# A minibinder against a MarR family regulator from Anaerococcus

The binder covers a target surface of helices and strands with an adjoining loop, where lysines and arginines lie alongside a proline, a tyrosine and aliphatic side chains. The target is a MarR family transcriptional regulator from Anaerococcus, possibly one domain of it, and the 82-residue minibinder meets it with its third and fourth helices. All structures here are predictions, and every verdict on binding is computed from them, not measured.

Target sequence: MNDNILEDIVRKTKLHFYMSVFREFEDSDRPLSIEESMLLEVIDYLDRPSINDLVNFLHISQPNMSYKVNVLVKKGYVRKVKNNKDQRFLHVVLTEDYLSYKQKKKEFTKDAMTRAEEKLNQKEIENLYHSLYLVDGVLGEKLEEYLKDYKGK

Starting binder: GLDELMARLTPSQQAKLQSLVDEHNAFMAKPGKTKEEREAFYEEFKHKADFLAVEIDEENGDKELLFQYLDFENDFALALMQ

Here is the predicted structure of the unmutated complex.
């Protein structure tokens, strides 16, 4: 019995992510490092963050974060835009180039889920998604706890 | 370098970039700056510099001009933290 099946699942998705980054390095005029790919995932997760939001989330100095964001702007994956509700602030937003790249990466997990579902009846599929949403929710709470604890230090 | 970048900007953008350069140089020339003074100046400088970047990006479709400006923004910002 695997006592931590979630870790095994996460490991496989992480390996796919790392190998996808390595492939883009060889095939792209503007390759992403693993660090840059991680930053894009954080920008996506936070959804239109400010530089300060990124600083608080990752605990990287503001000059270093600003520099890294500018590198991603130059690679065409993000833009800095004015906040529509308060033009004194800027957001970091993802471009269509990143969203296209993201769509390709999502196919791996989507295909895996589709193949798994083919082996299940409808009730089993419903139970699977219910359980996955529960796990996702708990992981989100744990991540927010890390954010709060890290910022307090 | 800077002369080449300035030549590609609109007169309004040139004035804004020149103001940023002048402010940066005046601050760097001050002796005995505290950590708080450097951080406060960096925050104000970065805010203005980022808004100029947005203006350059929105006003034209010349991505090379934007990228050249971002290189100067990064260089000036990093110098403030040394």
């Amino acid at each position: 019995m695997n006592d931590n099946i979630l870790e095994d699942i996460v490991r496989k998705t992480k390996l796919h992510f790392y190998m996808s980054v390595f492939r883009e390095f060889e095939d792209s005029d503007r390759p992403l490092s693993i660090e840059e790919s991680m930053l894009l995932e954080v920008i996506d997760y936070l959804d239109r963050p400010s530089i300060n939001d990124l600083v608080n989330f990752l605990h990287i100095s503001q000059p270093n974060m600003s520099y890294k964001v500018n590198v991603l702007v130059k690679k065409g994956y993000v833009r800095k835009v004015k906040n529509n509700k308060d033009q004194r602030f800027l957001h970091v937003v993802l471009t269509e180039d990143y969203l296209s790249y993201k769509q390709k990466k999502k196919e791996f997990t989507k295909d895996a889920m589709t193949r798994a579902e083919e082996k299940l009846n409808q009730k089993e599929i419903e139970n699977l998604y219910h359980s996955l949403y529960l796990v996702d929710g708990v992981l989100g709470e744990k991540l927010e706890e890390y954010l709060k604890d890290y910022k307090g230090k | 370098g800077l002369d080449e970048l300035m030549a590609r900007l609109t007169p309004s953008q040139q004035a804004k970039l020149q103001s940023l350069v002048d402010e940066h140089n005046a601050f760097m020339a001050k002796p005995g700056k505290t950590k708080e003074e450097r951080e406060a100046f960096y925050e104000e400088f970065k805010h203005k510099a980022d808004f100029l970047a947005v203006e350059i990006d929105e006003e034209n479709g010349d991505k090379e001009l934007l990228f050249q400006y971002l290189d100067f923004e990064n260089d000036f910002a990093l110098a403030l933290m040394q």

Each design changes the best binder so far, called the incumbent, and is compared with it.

## Helix 4 and the target's helical face

The first design changes binder aspartate 71 to phenylalanine, and by the model it is much less likely to bind. Asp71 forms a salt bridge with target Lys74, whereas the variant has no reliable placement on the target. An uncharged ring is probably a poor substitute for a carboxylate beside this lysine.

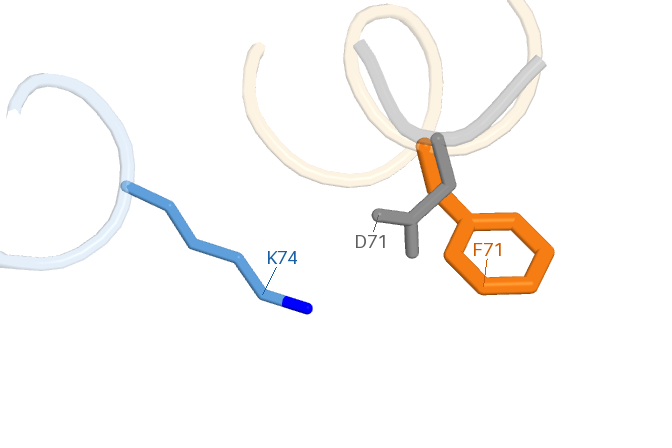
Binder aspartate 71 to phenylalanine near target Lys74, with the old side chain gray, the new one orange and target residues blue. Only one of the repeated predictions is pictured each time, with dashes for its possible hydrogen bonds; only those that persist from model to model count as bonds in the text.

Changing leucine 80 to phenylalanine makes binding more likely in the model. The leucine has no consistent partner, but the phenylalanine reaches target Pro63, and aromatic rings commonly pack well on proline. Binder Glu43, Ala77 and Met81 also gain packing against target Gln62, Pro63 and Tyr67, respectively. This design becomes the incumbent.

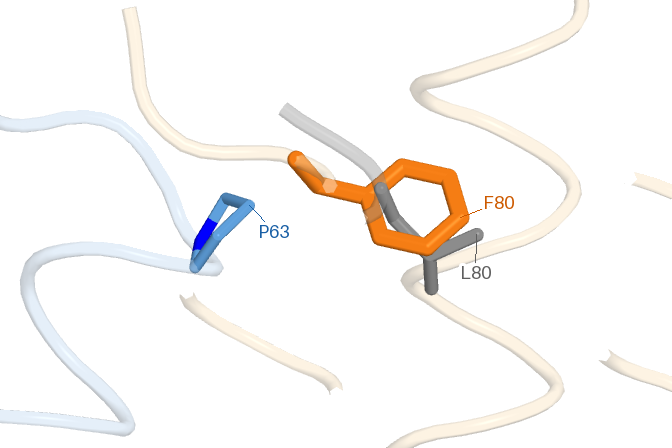
Leucine 80 to phenylalanine beside target Pro63, with the old binder laid onto the new pose.

With methionine 81 changed to glutamine, the predicted likelihood of binding falls. Both side chains touch target Pro63 and Asn64, but only methionine reaches Tyr67, and binder Glu43 also loses its packing on target Gln62. A flexible thioether seems to suit the tyrosine better than a polar amide. Met81 stays.

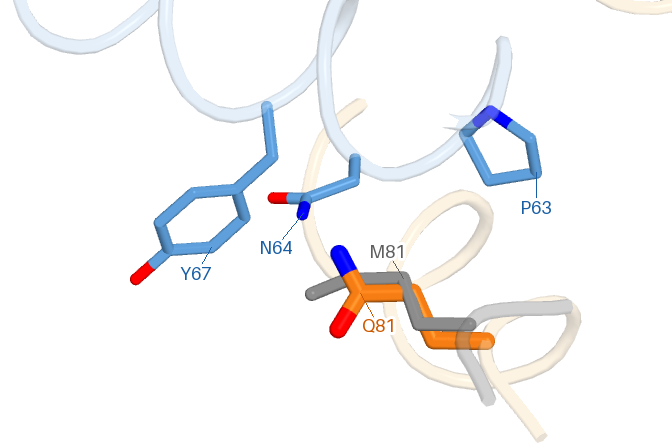
Methionine 81 to glutamine, with target Pro63, Asn64 and Tyr67.

## The basic patch and its neighbours

The next design changes aspartate 50 to leucine and glutamate 73 to arginine, and the model finds it far less likely to bind. In the incumbent, these acids converge from helices 3 and 4 to form salt bridges with target Lys80. The variant cannot be positioned with confidence. Removing both negative charges and adding a positive one is a plausible cause, though the two changes are not separated.

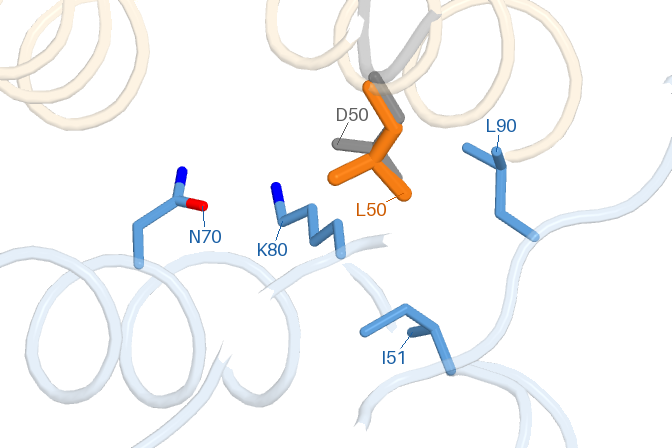
Aspartate 50 to leucine near target Lys80 and Leu90, with the variant laid onto the earlier pose.

Aspartate 57 to glutamate, together with phenylalanine 67 to aspartate, gives a design that is more likely to bind, by the model. At the end of helix 3, Asp57 only grazes target Arg79 in the incumbent, while the longer glutamate forms a salt bridge. Asp67 lies against target Lys74 as the phenylalanine does, but offers a complementary charge. Binder Lys63 also gains hydrogen bonds to the backbone of target Val73 and Lys74. Either change could be responsible, and both enter the incumbent.

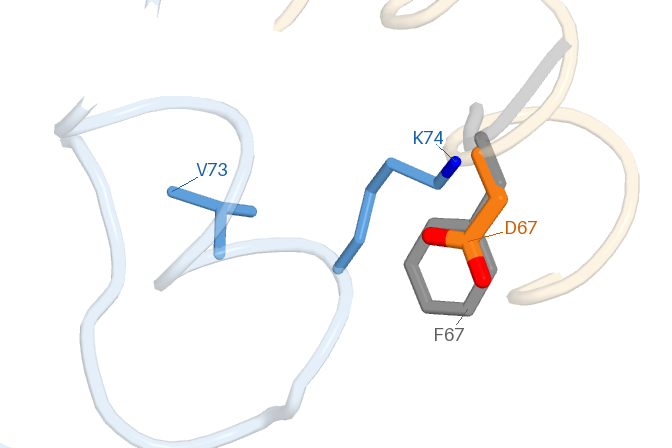
Phenylalanine 67 to aspartate, with target Val73 and Lys74.

Leucine 70 to glutamine and leucine 78 to methionine together sharply reduce the modelled chance of binding. On helix 4, Leu70 rests on target Val73 and Lys74, and Leu78 on target Tyr67. The variant's position is too uncertain to assign contacts. A polar amide may fit poorly against the valine, but this pair alone cannot establish that.

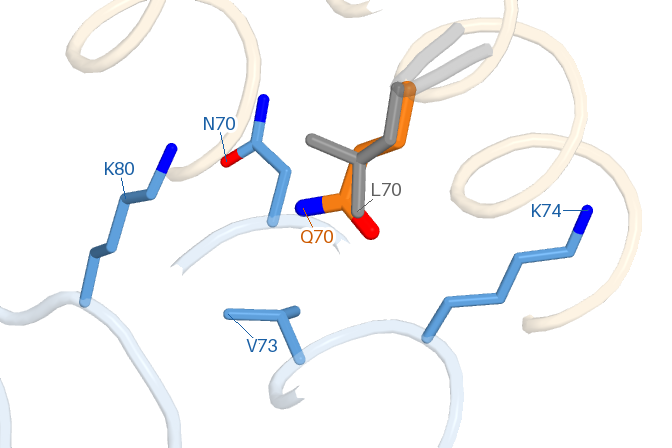
Leucine 70 to glutamine, with target Asn70, Val73, Lys74 and Lys80.

When lysine 63 becomes arginine and methionine 81 becomes phenylalanine, the model rates binding much less likely. The arginine preserves the hydrogen bonds to the backbone of target Val73 and Lys74. Phe81 keeps target Pro63 but gives up Asn64 and Tyr67, while binder Phe80 loses Pro63 and binder Asp71 loses its packing on Lys74. The pattern suggests that a second, rigid ring disturbs the end of helix 4, without clearing the arginine.

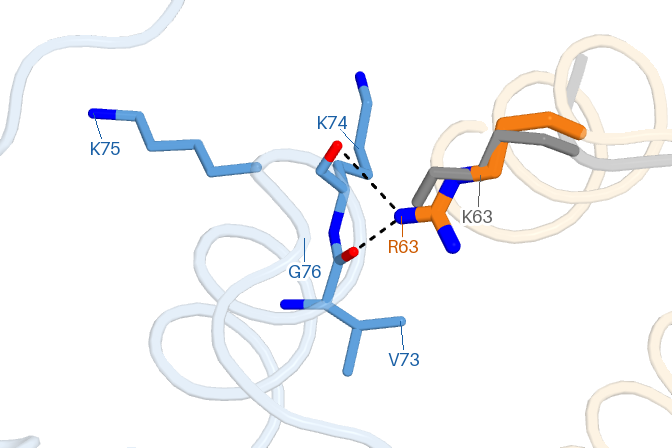
Lysine 63 to arginine, with target Val73, Lys74, Lys75 and Gly76.

A design changing aspartate 50 to isoleucine and asparagine 74 to isoleucine is also far less likely to bind, by the model. Asp50 pairs with target Lys80, and binder Asn74 packs against target Tyr67 and Asn70, hydrogen bonding to the latter. Isoleucine can supply neither polar interaction, which may explain why no dependable complex emerges.

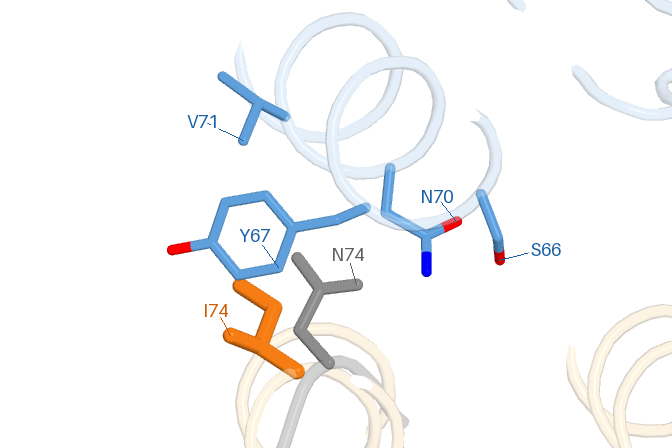
Asparagine 74 to isoleucine near target Tyr67 and Asn70, with the variant laid onto the earlier pose.

For glutamate 73 to leucine with leucine 78 to methionine, the computed likelihood of binding drops steeply. The changes remove a salt bridge to target Lys80 and alter a side chain that covers target Tyr67, and the binder's placement is again unresolved. The lost charge is chemically the larger disturbance, although Met78 has now appeared in both this design and an earlier unfavourable one.

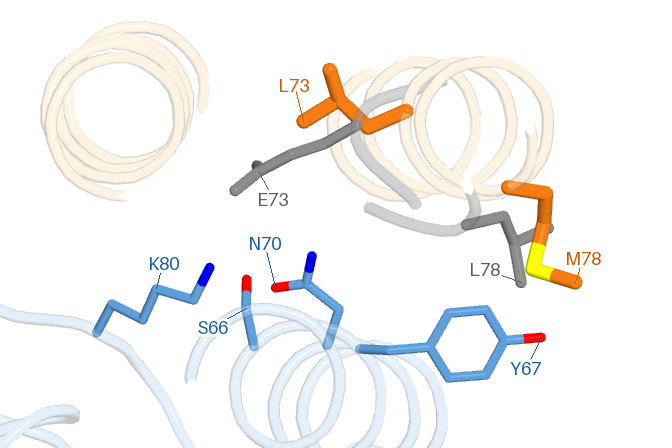
Glutamate 73 to leucine and leucine 78 to methionine near target Lys80 and Tyr67, with the variant laid onto the earlier pose.

Changing glutamate 57 to isoleucine and leucine 66 to phenylalanine leaves the binder much less likely to bind in the model. Phe66 packs on target Val73, which the leucine only brushes, but Ile57 finds no lasting contact in place of the salt bridge to Arg79. Binder Glu73 also loses its bridge to target Lys80, and binder Lys63 its bond to the Val73 backbone. The added packing apparently does not repay these losses.

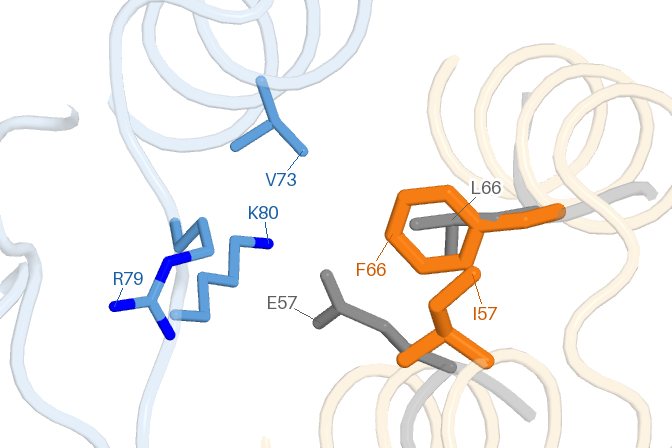
Glutamate 57 to isoleucine and leucine 66 to phenylalanine, with target Val73, Arg79 and Lys80.

## The flanks of the interface

Tyrosine 42 to histidine, paired with leucine 66 to methionine, makes predicted binding far less likely. On helix 3, His42 retains the tyrosine's contact with target Pro63 and adds Gln62, and binder Glu43 gains a hydrogen bond to target Asn52. Met66 has no stable partner, and binder Lys63 loses its bond to the target Val73 backbone. These modest shifts do not explain so large a decline.

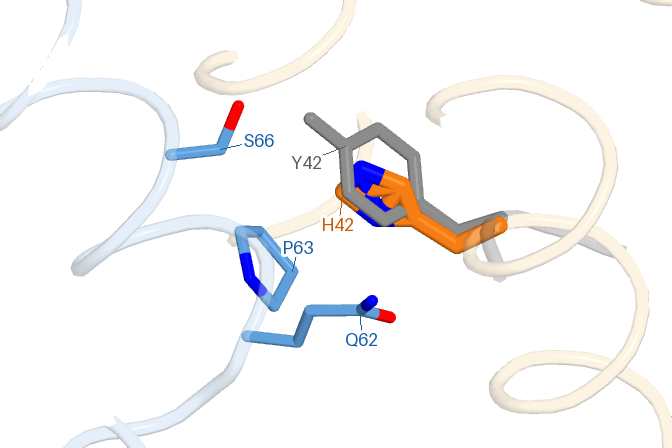
Tyrosine 42 to histidine, with target Gln62, Pro63 and Ser66.

The change of phenylalanine 80 to tyrosine leaves the design about as likely to bind, by the model. Either ring lies against target Pro63, and the hydroxyl appears to add nothing. The incumbent keeps Phe80.

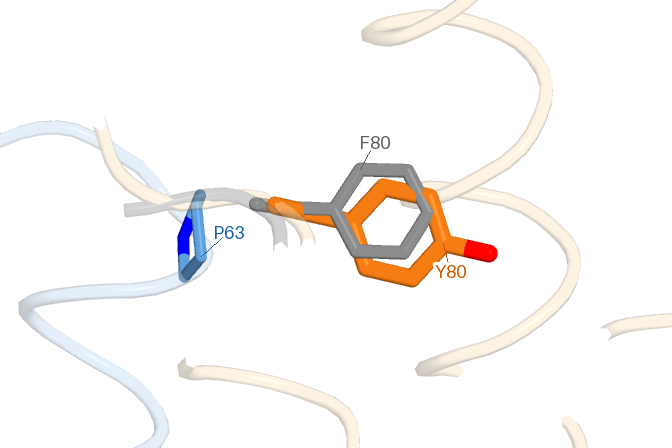
Phenylalanine 80 to tyrosine beside target Pro63.

With glutamate 57 to arginine and asparagine 74 to serine, the model considers binding much less likely. Arg57 touches target Arg79 and hydrogen bonds to the Lys80 backbone, but it puts like charges where there was a salt bridge. The shorter Ser74 keeps target Tyr67 and loses Asn70. Binder Lys63 and Asp71 also shed contacts with target Val73 and Lys74, respectively. Repulsion and lost hydrogen bonding could both contribute.

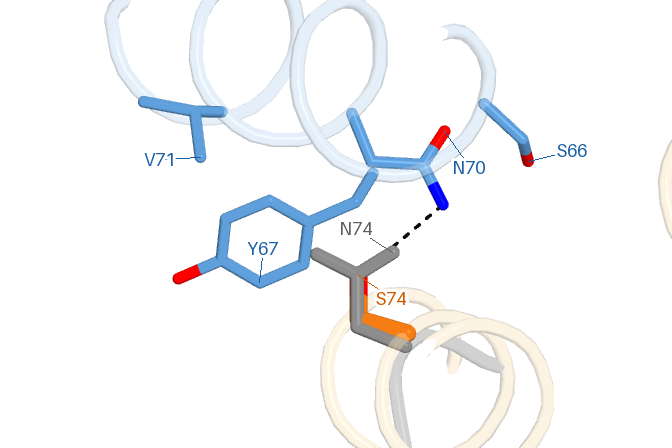
Asparagine 74 to serine, with target Ser66, Tyr67, Asn70 and Val71.

Phenylalanine 51 to valine and phenylalanine 80 to glutamine yield a design far less likely to bind, according to the model. From helix 3, Phe51 spans target Lys82, Gln87, Arg88 and Leu90, whereas valine reaches only Leu90. Gln80 still touches target Pro63, though without an aromatic face. The shrunken coverage at position 51 is the more visible loss, but both changes may matter.

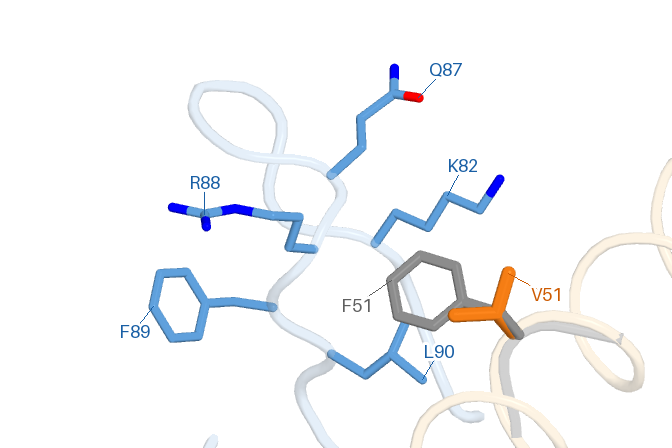
Phenylalanine 51 to valine, with target Lys82, Gln87, Arg88, Phe89 and Leu90.

Histidine 24 to phenylalanine, combined with lysine 46 to phenylalanine, raises the modelled likelihood of binding. Position 24, on helix 2, has no regular target contact in either form, so any effect is presumably indirect. On helix 3, Phe46 keeps target Gln62 and Ser66, trades Ile51 for Pro63, and removes a positive charge near a basic surface. Binder Glu58 gains a salt bridge to target Lys82, binder Glu73 a hydrogen bond to target Asn70, and binder Ala77 packing on target Tyr67. The pair is carried into the incumbent.

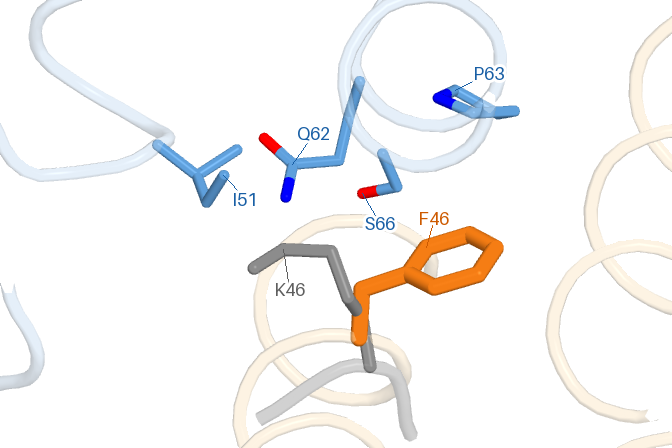
Lysine 46 to phenylalanine, with target Ile51, Gln62, Pro63 and Ser66.

Changing phenylalanine 46 to serine and phenylalanine 51 to methionine makes no clear difference to how likely the model finds binding. Ser46 exchanges the ring's packing for a hydrogen bond to target Gln62. Met51 holds target Lys82 and Leu90 but loses Arg88, and binder Met81 loses target Tyr67. Neither ring seems essential in this combination, so the preceding gain cannot simply be credited to aromatic packing at position 46. The incumbent stands.

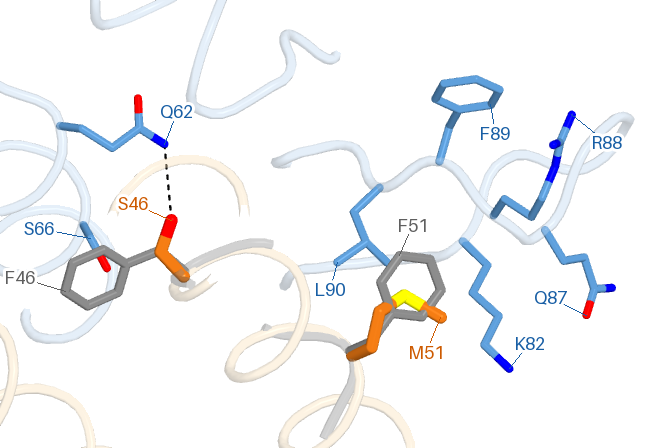
Phenylalanine 51 to methionine and phenylalanine 46 to serine, with target Gln62, Ser66, Lys82, Arg88 and Leu90.

A design with leucine 66 to valine and leucine 78 to methionine is, by the model, roughly as likely to bind as the incumbent, and is not adopted. Val66 gives up a marginal contact with target Val73, binder Lys63 loses its bond to that residue's backbone, and Met78 covers target Tyr67 as leucine does. This tolerance points to binder Gln70 and Leu73 as the likelier liabilities in the earlier Met78 designs, although the background has since changed.

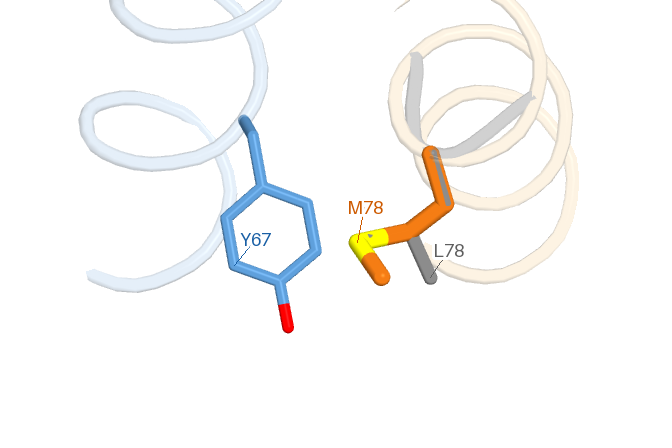
Leucine 78 to methionine beside target Tyr67.

Aspartate 67 to leucine with phenylalanine 80 to histidine lowers the predicted chance of binding. The new side chains still touch target Lys74 and Pro63, respectively. However, binder Lys63 loses its bonds to the backbone of target Val73 and Lys74, and binder Leu70 loses target Asn70. Asp67 may help position Lys63, since those bonds first appear alongside it, but the smaller, more polar ring at position 80 could also contribute.

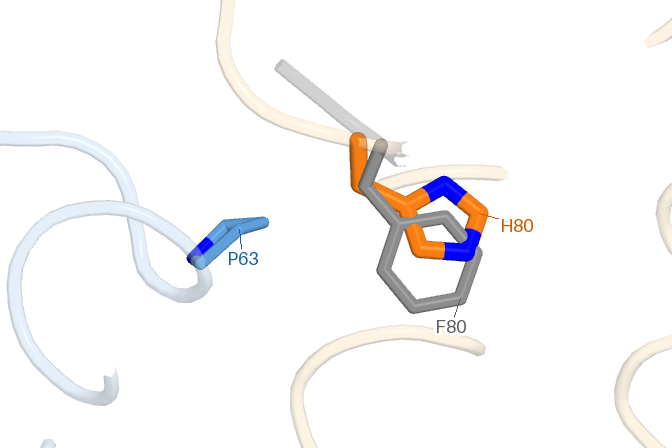
Phenylalanine 80 to histidine beside target Pro63.

## The interface as a whole

The best design carries histidine 24 to phenylalanine, lysine 46 to phenylalanine, aspartate 57 to glutamate, phenylalanine 67 to aspartate and leucine 80 to phenylalanine. Its predicted interface is confident, and by the model it is much more likely to bind than the starting design.

Final binder: GLDELMARLTPSQQAKLQSLVDEFNAFMAKPGKTKEEREAFYEEFFHKADFLAVEIEEENGDKELLDQYLDFENDFALAFMQ

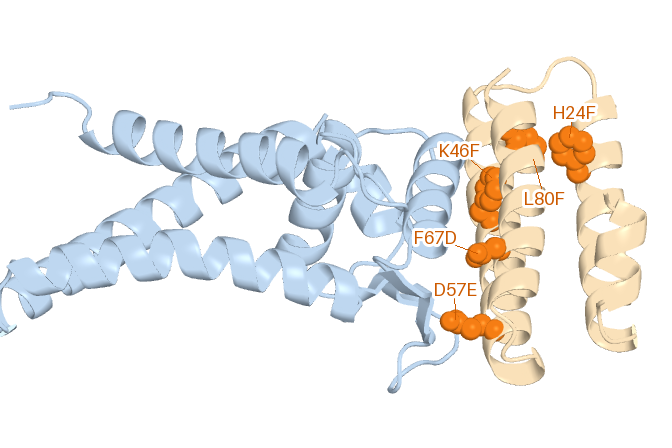
The whole final complex, with the target pale blue, the binder pale orange and side chains that differ from the start as orange spheres.

The predictions favor acids facing the target's basic residues: binder Asp50 and Glu73 at Lys80, Glu57 at Arg79, Glu58 at Lys82, and Asp67 and Asp71 at Lys74. They also favor binder Asn74 hydrogen bonding to target Asn70, and binder Lys63 reaching the target backbone.

Around these polar contacts, the model prefers phenylalanine or tyrosine at binder position 80 against target Pro63, methionine at 81 and leucine or methionine at 78 against Tyr67, and leucine at 70 against Val73. Binder position 51 appears to need a large nonpolar side chain spanning target Lys82 and Leu90, while position 46 accepts a ring or a small hydrogen bonding group.

The predictions disfavor replacing the salt-bridging acids with hydrophobic or basic residues, giving up binder Asn74, shrinking position 51 to valine, and putting glutamine or phenylalanine at 81. Only the preferences at binder positions 71, 80 and 81 are tested by single changes; the rest are inferred from paired changes and modelled contacts.